# Side-chain replacements in an antibody Fv against the HigB toxin

The target is the HigB toxin protein from Actinomycetes: MQIEYGDEDLRRLAEDRDITSLRWERAVIAAYRKKLQIVDGAMDMRDLRAMRSVGLERIDTGSAENCYSIRLNEGYRLAFALRLEDADLVVVVLELVDVSVKGGVR

The starting Fv, numbered sequentially along each chain, is: VH: QVQLVQSGAEVKKPGASVKLSCKASGYTFLVYYMNWVRQAPGQGLEWIGRITPYRGTTSYAQKFQGRATLTADESTSTAYMELSSLRSEDTAVYFCAREPLLDPFKPFDYWGQGTLVTVSS VL: DIQMTQSPSSLSASVGDRVTITCRASQSVNIDLNWYQQKPGKAPKLLIYAADKLESGVPSRFSGSGSGTDFTLTISSLQPEDFATYYCQQNFGLIPTFGQGTKVEIK

Predicted complex (target, then binder):
């Protein structure tokens, strides 16, 4: 699937493996990059859903947007929106969600 | 209103091929998979495969791999299923059924009326 | 492939009865379990998706429950129009599979 970014830091981390960030621990950044490779290689959401290690979950935003998360590690999930743009299925990366804290993405 | 209108009944001889159509209307064709499911007389439901109309990407049940070919024409909002090397065991009603592309948690929410394919010598 | 086994294969019940149909998966399908109704000569109709969610336009006498491997469809008060065959289906895996069906006959 094609990947786009709604967060500039997450885009930079994805596009240059030498970039770091103080927003997240090194292990979270490594997990993010690894899961992006899985998303990039997936043909569609059904293919992604079938991968048990991904832990795909729906996010109810109360809007018409198709929003989901996948597991990075014990403490973090990757949140994204899903769109069809010019006959391309596009994952729009939104944020890394800390689920060790109450009120994680549902 | 969502509609899936399938082509008419077919009578075929063993060894022939059949190509069925499923014309979609009342919704955005590209944001749904199209699935094909068959039901032999007095039997249950058997999934054949699905196609993503936006790219033509297909998945098939192992039993149908190499015999079934799914295609879609975006310009006419029509999905097609071709089954080759027909046998009497392929006698069934063949259904098309849509599945949301952007929501993998929802299943086949609308079905066509079905097409009877009869294979007899 | 994930095998789906329905129980019973058929049943007879009276109008007003509570009817329960079960579906067992050969491995966990989380909540990705759906129920369809099929009347003779008709296409299947979606009743329940994601184990317990009622599809729009479906009467509230239909309900679903379960997760993992064991699921139930319940008709709280059977009506004459509920004479049909009911199928469970998992859509957890890449390859969806159906139960063998449960025929409900009204006495």
């Amino acid at each position: 699937m094609q990947i786009e970014y709604g967060d500039e830091d997450l885009r930079r981390l994805a596009e240059d493996r030498d970039i770091t960030s103080l927003r997240w621990e090194r292990a979270v950044i490594a997990a993010y990059r690894k899961k992006l490779q899985i998303v990039d290689g997936a043909m569609d959401m059904r293919d992604l859903r079938a991968m048990r290690s991904v832990g795909l979950e729906r996010i109810d935003t109360g809007s018409a947007e198709n929003c989901y998360s996948i597991r990075l590690n014990e403490g973090y999930r990757l949140a994204f929106a899903l769109r069809l743009e010019d006959a391309d299925l596009v994952v729009v990366v939104l944020e890394l969600v800390d689920v060790s804290v109450k009120g994680g993405v549902r | 209103q969502v509609q899936l209108v399938q082509s008419g009944a077919e009578v075929k001889k063993p060894g022939a091929s059949v190509k069925l159509s499923c014309k979609a209307s009342g919704y955005t064709f590209l944001v749904y998979y199209m699935n094909w499911v068959r039901q032999a007389p007095g039997q249950g439901l058997e999934w054949i495969g699905r196609i993503t109309p936006y790219r033509g990407t297909t998945s098939y049940a192992q039993k149908f791999q190499g015999r079934a070919t799914l295609t879609a024409d975006e310009s006419t909002s029509t999905a097609y299923m071709e089954l080759s090397s027909l046998r009497s065991e392929d006698t069934a009603v063949y259904f098309c059924a849509r599945e949301p592309l952007l929501d993998p948690f929802k299943p086949f929410d609308y079905w066509g009326q079905g097409t009877l394919v009869t294979v007899s010598s | 492939d994930i095998q789906m086994t329905q129980s019973p294969s058929s049943l007879s019940a009276s109008v007003g009865d509570r009817v329960t149909i079960t579906c067992r998966a050969s491995q966990s399908v989380n909540i990705d379990l759906n129920w369809y109704q099929q009347k003779p000569g008709k296409a299947p109709k979606l009743l329940i998706y994601a184990a317990d969610k009622l599809e729009s336009g479906v009467p509230s006498r239909f309900s679903g429950s379960g997760s993992g491997t064991d699921f139930t469809l319940t008709i709280s008060s059977l009506q004459p129009e509920d004479f049909a065959t009911y199928y469970c289906q998992q859509n957890f895996g890449l390859i969806p599979t159906f139960g063998q069906g449960t025929k409900v006959e009204i006495k």

All structures and changes in binding described here are computed, and none has been confirmed by measurement.

## Heavy F105G

Heavy Phe105, in CDR-H3, lies against target Arg49, Leu56, Glu57, Arg58 and Tyr68. Compared with the parent, the best design so far, F105G is predicted to produce much looser binding. The mutant cannot be placed reliably on the target. Glycine probably leaves a broad surface uncovered and makes the loop more flexible.

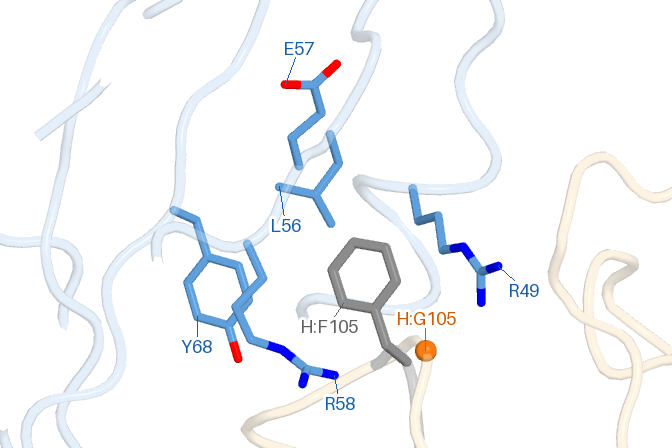
Heavy F105G beside target Arg49, Leu56, Glu57, Arg58 and Tyr68, with the old side chain gray, the new one orange and target residues blue. The close-ups each come from a single predicted structure, whose polar contacts are dashed; a bond that most other predictions lack is treated as absent in the text.

## Heavy V31T/R50H

Heavy Val31 in CDR-H1 rests on target Leu84, while heavy Arg50 in CDR-H2 grazes target Arg46. In the prediction, this mutant looks like a wash, and the parent stays. The threonine only brushes Leu84, and the histidine hydrogen-bonds to Arg46. Small gains and losses may cancel.

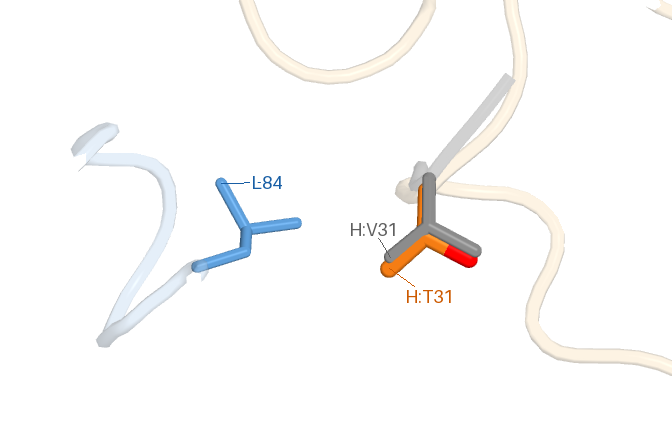
Heavy V31T beside target Leu84.

## Light N91D/L94Y

In CDR-L3, light Asn91 makes a backbone hydrogen bond with target Arg46, and light Leu94 touches target Arg46 and Ala50. Versus the parent, the mutant is predicted to be an equally good binder, and it is set aside. The aspartate forms salt bridges with target Arg46 and Arg49, and the tyrosine hydrogen-bonds to target Asp47. The cost of stripping water from these polar groups may offset their new bonds.

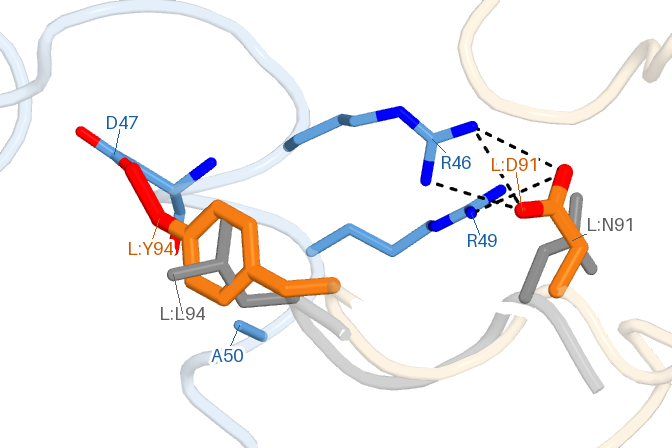
Light N91D/L94Y beside target Arg46, Asp47, Arg49 and Ala50.

## Light D32K/L94H

Light Asp32 in CDR-L1 forms a salt bridge with target Arg49, and light Leu94 meets target Arg46 and Ala50. With both replaced, predicted binding is essentially untouched, so the parent stands. The lysine lies along Arg49, which now pairs with heavy Glu99, and the histidine hydrogen-bonds to target Asp47. The original salt bridge appears replaceable.

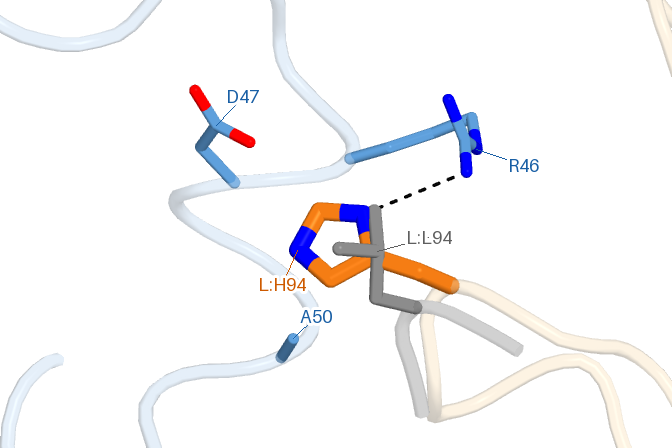
Light L94H beside target Arg46, Asp47 and Ala50.

## Heavy D103V

Heavy Asp103 in CDR-H3 forms a salt bridge with target Arg58. With D103V, the modelled interaction is severely undermined, and no dependable bound arrangement emerges. Valine cannot pair with the arginine, and its branched side chain may also distort the loop.

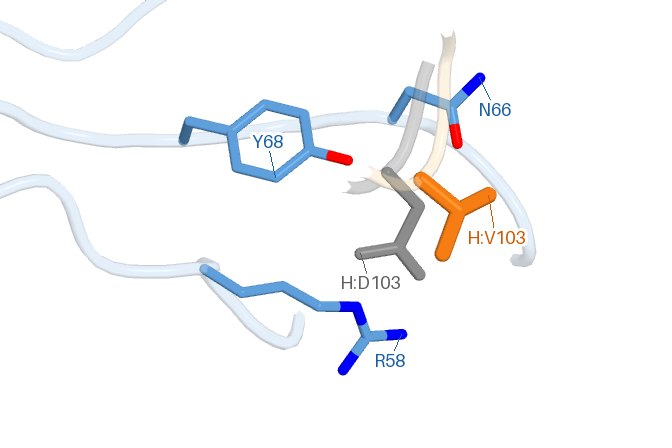
Heavy D103V beside target Arg58, Asn66 and Tyr68.

## Heavy L101F/P104I

Heavy Leu101 skims target Met45, Leu82 and Leu89. Heavy Pro104 sits against target Met45 and Tyr68, with a backbone hydrogen bond to target Arg46. Together the replacements produce looser predicted binding than the parent's. The bound structure is too uncertain to read, although added bulk or lost proline rigidity could disturb CDR-H3.

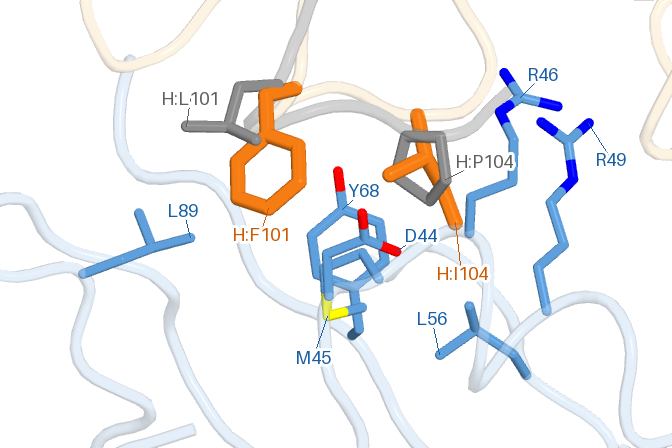
Heavy L101F/P104I beside target residues including Met45, Arg46, Tyr68 and Leu89.

## Light V29I/D32W

Light Val29 has no lasting target contact, while light Asp32 pairs with target Arg49. As modelled, this mutant looks like a large improvement, and it becomes the parent. The isoleucine stays off the target, but the tryptophan covers target Arg49 and Leu56 and hydrogen-bonds to the Arg49 backbone. Heavy Leu101 also settles against target Leu84 and Leu89. An indole offering both broad surface and a hydrogen-bond donor is a plausible explanation, though neither replacement is tested alone.

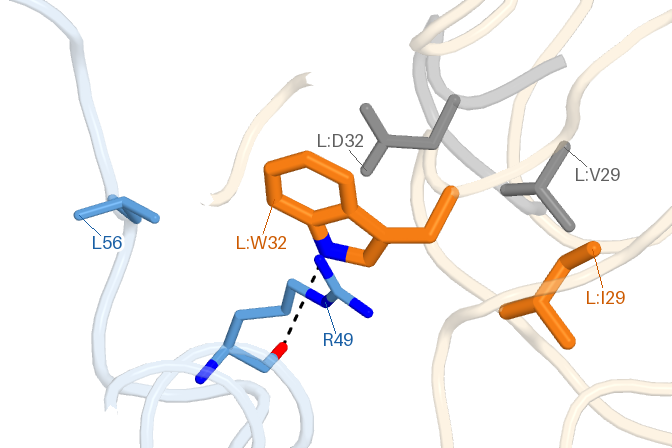
Light V29I/D32W with target Arg49 and Leu56.

## Heavy F105Y and light F92Y

Heavy Phe105 now contacts target Leu56, Glu57, Arg58 and Tyr68, and light Phe92 rests on target Ala50. Versus the parent, the mutant is predicted to be the weaker binder. The heavy and light tyrosines hydrogen-bond to the backbones of Arg58 and Ala50, respectively, but the heavy ring leaves Leu56 and Tyr68. That lost packing may outweigh the new bonds.

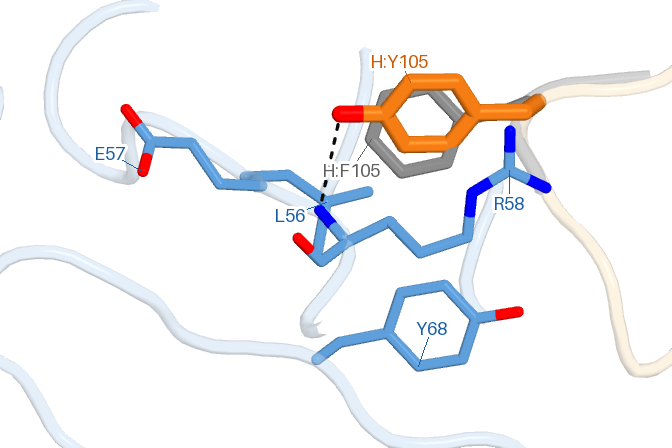
Heavy F105Y beside target Leu56, Glu57, Arg58 and Tyr68.

## Heavy Y54E/E99W

Heavy Tyr54 in CDR-H2 covers target Leu84 and Ala87, and heavy Glu99 in CDR-H3 forms a salt bridge with target Arg46. With both replaced, binding is expected to be badly compromised. The new glutamate keeps the tyrosine's neighbors, while the tryptophan touches Arg46 without balancing its charge. Either the broken ion pair or an acid on a nonpolar patch near target Asp88 could be responsible.

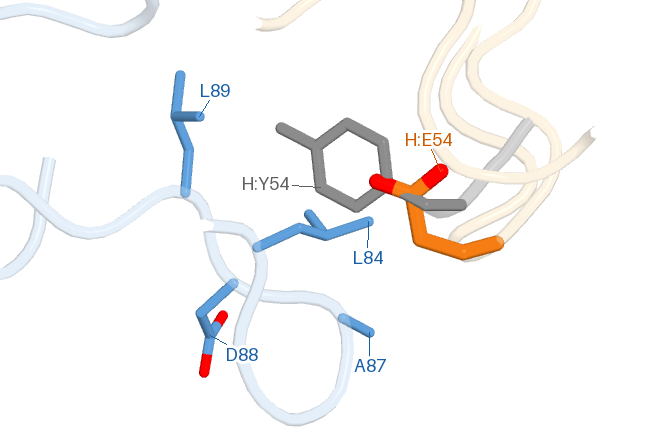
Heavy Y54E beside target Leu84, Ala87, Asp88 and Leu89.

## Heavy P104I

Heavy Pro104 fits against target Met45, Leu56 and Tyr68, with a backbone hydrogen bond to target Arg49. With P104I alone, the predicted interaction is undermined. Isoleucine keeps these contacts, reaches target Arg46 and adds a backbone hydrogen bond to Tyr68. The contacts therefore do not explain the loss; proline may hold the loop in its binding shape.

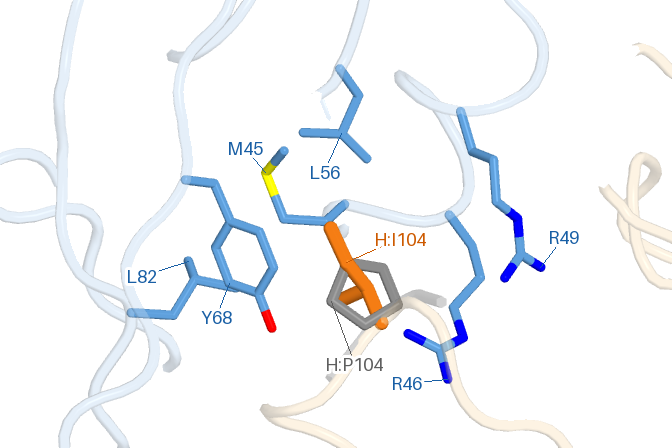
Heavy P104I beside target residues including Met45, Arg49, Leu56 and Tyr68.

## Heavy Y33D and light L94Y

Heavy Tyr33 in CDR-H1 hydrogen-bonds to target Asp44 and leans on target Arg46, while light Leu94 only grazes target Arg46 and Asp47. The pair of replacements produces tighter predicted binding, and both are carried forward. The aspartate forms a salt bridge with Arg46. The new tyrosine lies across Asp44, Arg46 and Asp47, hydrogen-bonding to both acids. L94Y brought no net gain alongside light N91D, so its value may depend on context, here taking over the bond to Asp44.

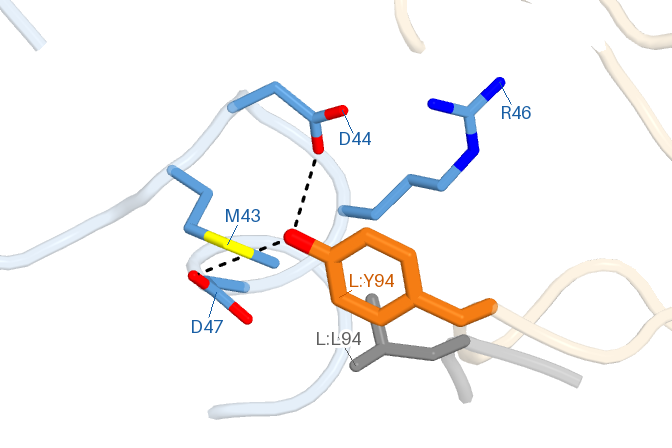
Light L94Y beside target Met43, Asp44, Arg46 and Asp47.

## Heavy P104I in the updated parent

Heavy Pro104 still meets target Met45, Leu56 and Tyr68 and makes a backbone hydrogen bond with target Arg49. Here the P104I mutant looks like a step backward in the prediction. Isoleucine retains the packing, but the backbone bond moves from Arg49 to Tyr68. This again suggests that the proline matters for loop geometry.

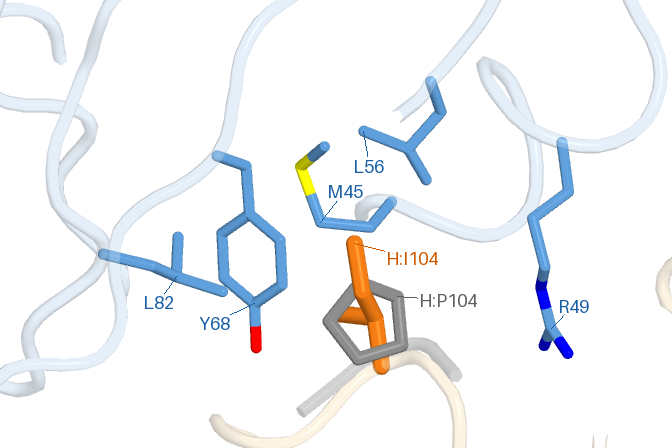
Heavy P104I beside target Met45, Arg49, Leu56, Tyr68 and Leu82.

## Heavy L102Y and light Y49F

Heavy Leu102 nestles against target Asn66, Leu82 and Arg83, with a backbone hydrogen bond to target Tyr68. Light Tyr49, in the framework, hydrogen-bonds to target Arg58. Versus the parent, the mutant is expected to be much the weaker binder. The new tyrosine keeps only Asn66, and the phenylalanine lacks the hydroxyl that held Arg58. A poorly fitting ring and a missing hydrogen bond may both contribute.

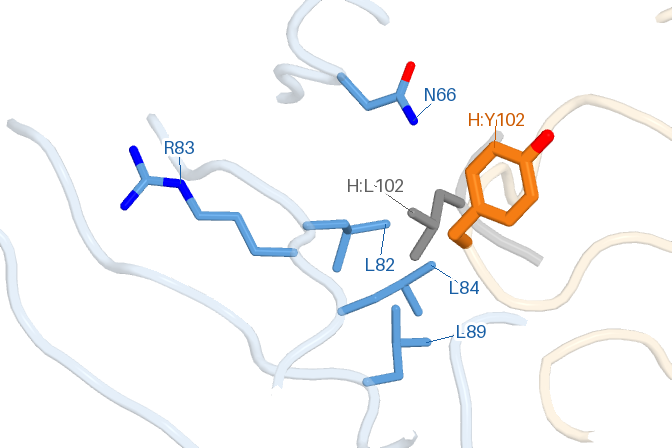
Heavy L102Y beside target Asn66, Leu82, Arg83, Leu84 and Leu89.

## Heavy V31R

Heavy Val31 rests on target Leu84. With arginine in its place, predicted binding is about unchanged, and the parent stays. Like threonine earlier, arginine makes only glancing contact with Leu84, suggesting that this position contributes little.

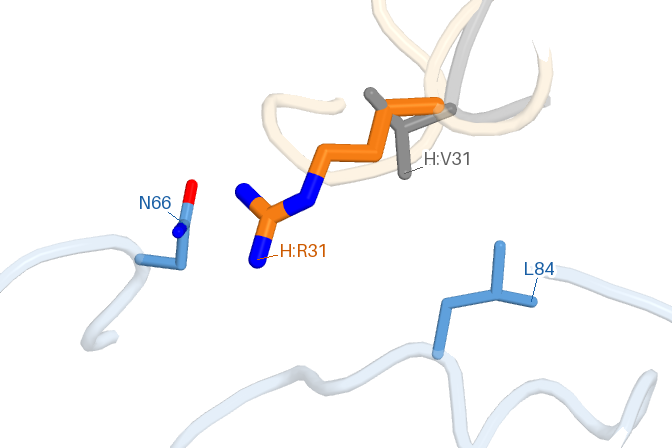
Heavy V31R beside target Asn66 and Leu84.

## Light P96S

Light Pro96 in CDR-L3 makes no persistent contact with the target. With P96S, the modelled interaction is reinforced, and the mutant becomes the parent. Serine also stays clear of the target, although heavy Leu101 regains a contact with target Leu89. Direct contacts do not explain the gain, which may reflect a subtle shift in the loops.

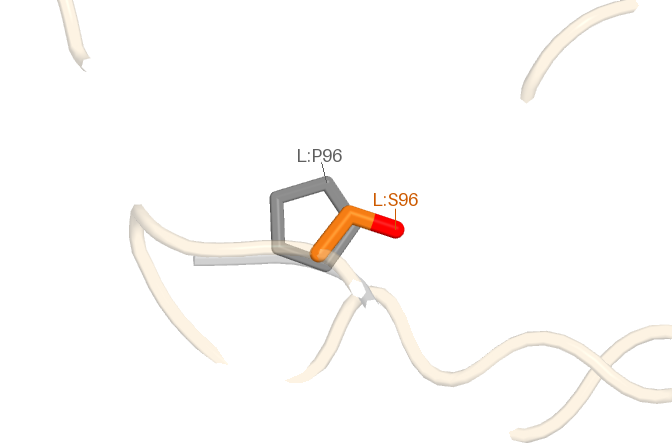
Light P96S, with no target residue close enough to be drawn.

## Heavy R55Y/L101D

Heavy Arg55 in CDR-H2 brushes target Met43, and heavy Leu101 lies against target Leu84 and Leu89. Compared with the parent, these replacements produce much looser predicted binding. The tyrosine finds no stable partner, and the aspartate only skims target Leu82 and Leu89. Placing a charge among leucines is probably costly, though R55Y may share the responsibility.

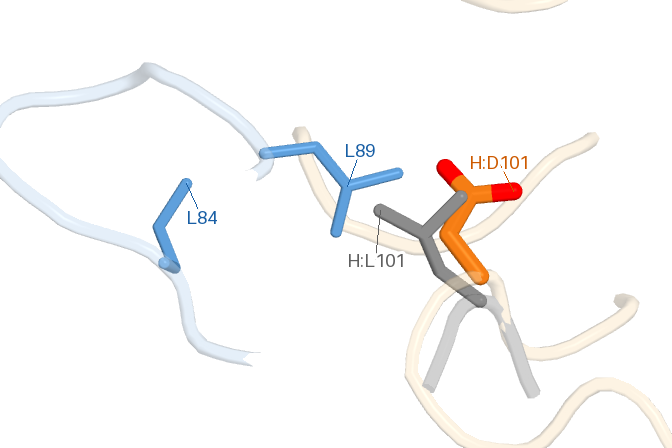
Heavy L101D beside target Leu84 and Leu89.

## Heavy Y54P and light S28R

Heavy Tyr54 touches target Leu84, Ala87 and Asp88, while light Ser28 in CDR-L1 has no regular target contact. As computed, the mutant looks like a wash, and it is not kept. Proline preserves the Leu84 and Ala87 contacts, heavy Arg55 pairs with Asp88, and the new arginine approaches the like charge of target Arg52. An aromatic ring thus seems optional at heavy position 54.

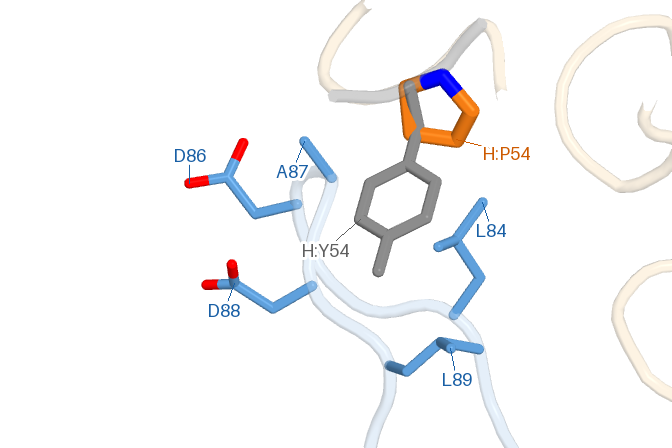
Heavy Y54P beside target Leu84, Asp86, Ala87, Asp88 and Leu89.

## What HigB asks of a binder

The best design carries heavy Y33D and light V29I/D32W/L94Y/P96S. It has a confidently modelled interface and is predicted to bind far better than the starting Fv.

Its sequence is: VH: QVQLVQSGAEVKKPGASVKLSCKASGYTFLVYDMNWVRQAPGQGLEWIGRITPYRGTTSYAQKFQGRATLTADESTSTAYMELSSLRSEDTAVYFCAREPLLDPFKPFDYWGQGTLVTVSS VL: DIQMTQSPSSLSASVGDRVTITCRASQSINIWLNWYQQKPGKAPKLLIYAADKLESGVPSRFSGSGSGTDFTLTISSLQPEDFATYYCQQNFGYISTFGQGTKVEIK

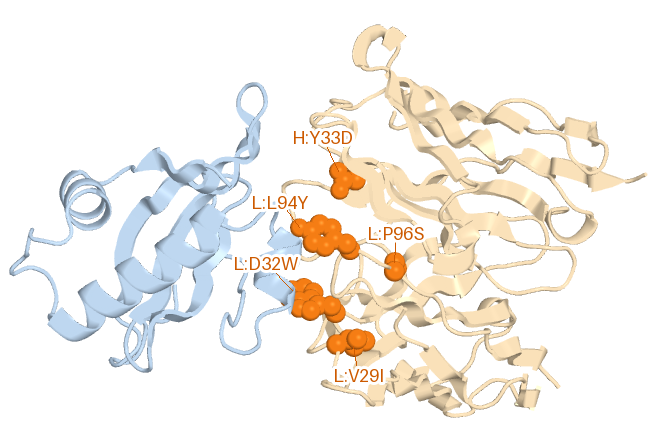
The final complex, with the target pale blue, the binder pale orange and side chains that differ from the start as orange spheres.

The predictions favor keeping CDR-H3 intact. Heavy Leu101 and Leu102 supply aliphatic side chains for target Leu82, Leu84 and Leu89. Heavy Asp103 pairs with target Arg58, which also receives a hydrogen bond from light Tyr49. Heavy Pro104 and Phe105 cover the surface around target Leu56 and Tyr68.

Around this core, the favored design offers acids at heavy 33 and 99 to target Arg46, tryptophan at light 32 to target Arg49 and Leu56, and tyrosine at light 94 to target Asp44 and Asp47. These preferences come from combined replacements, whereas the predicted benefit of serine at light 96 is isolated. Heavy 31, and probably heavy 54, allow more freedom.

The predictions argue against removing the heavy Phe105 ring or the heavy Asp103 charge, and against exchanging heavy Pro104 for isoleucine. Less directly, they disfavor acids facing the target's leucine patch and larger rings within CDR-H3. Extra hydrogen bonds or salt bridges do not by themselves ensure tighter predicted binding, especially when nonpolar packing or loop shape is given up.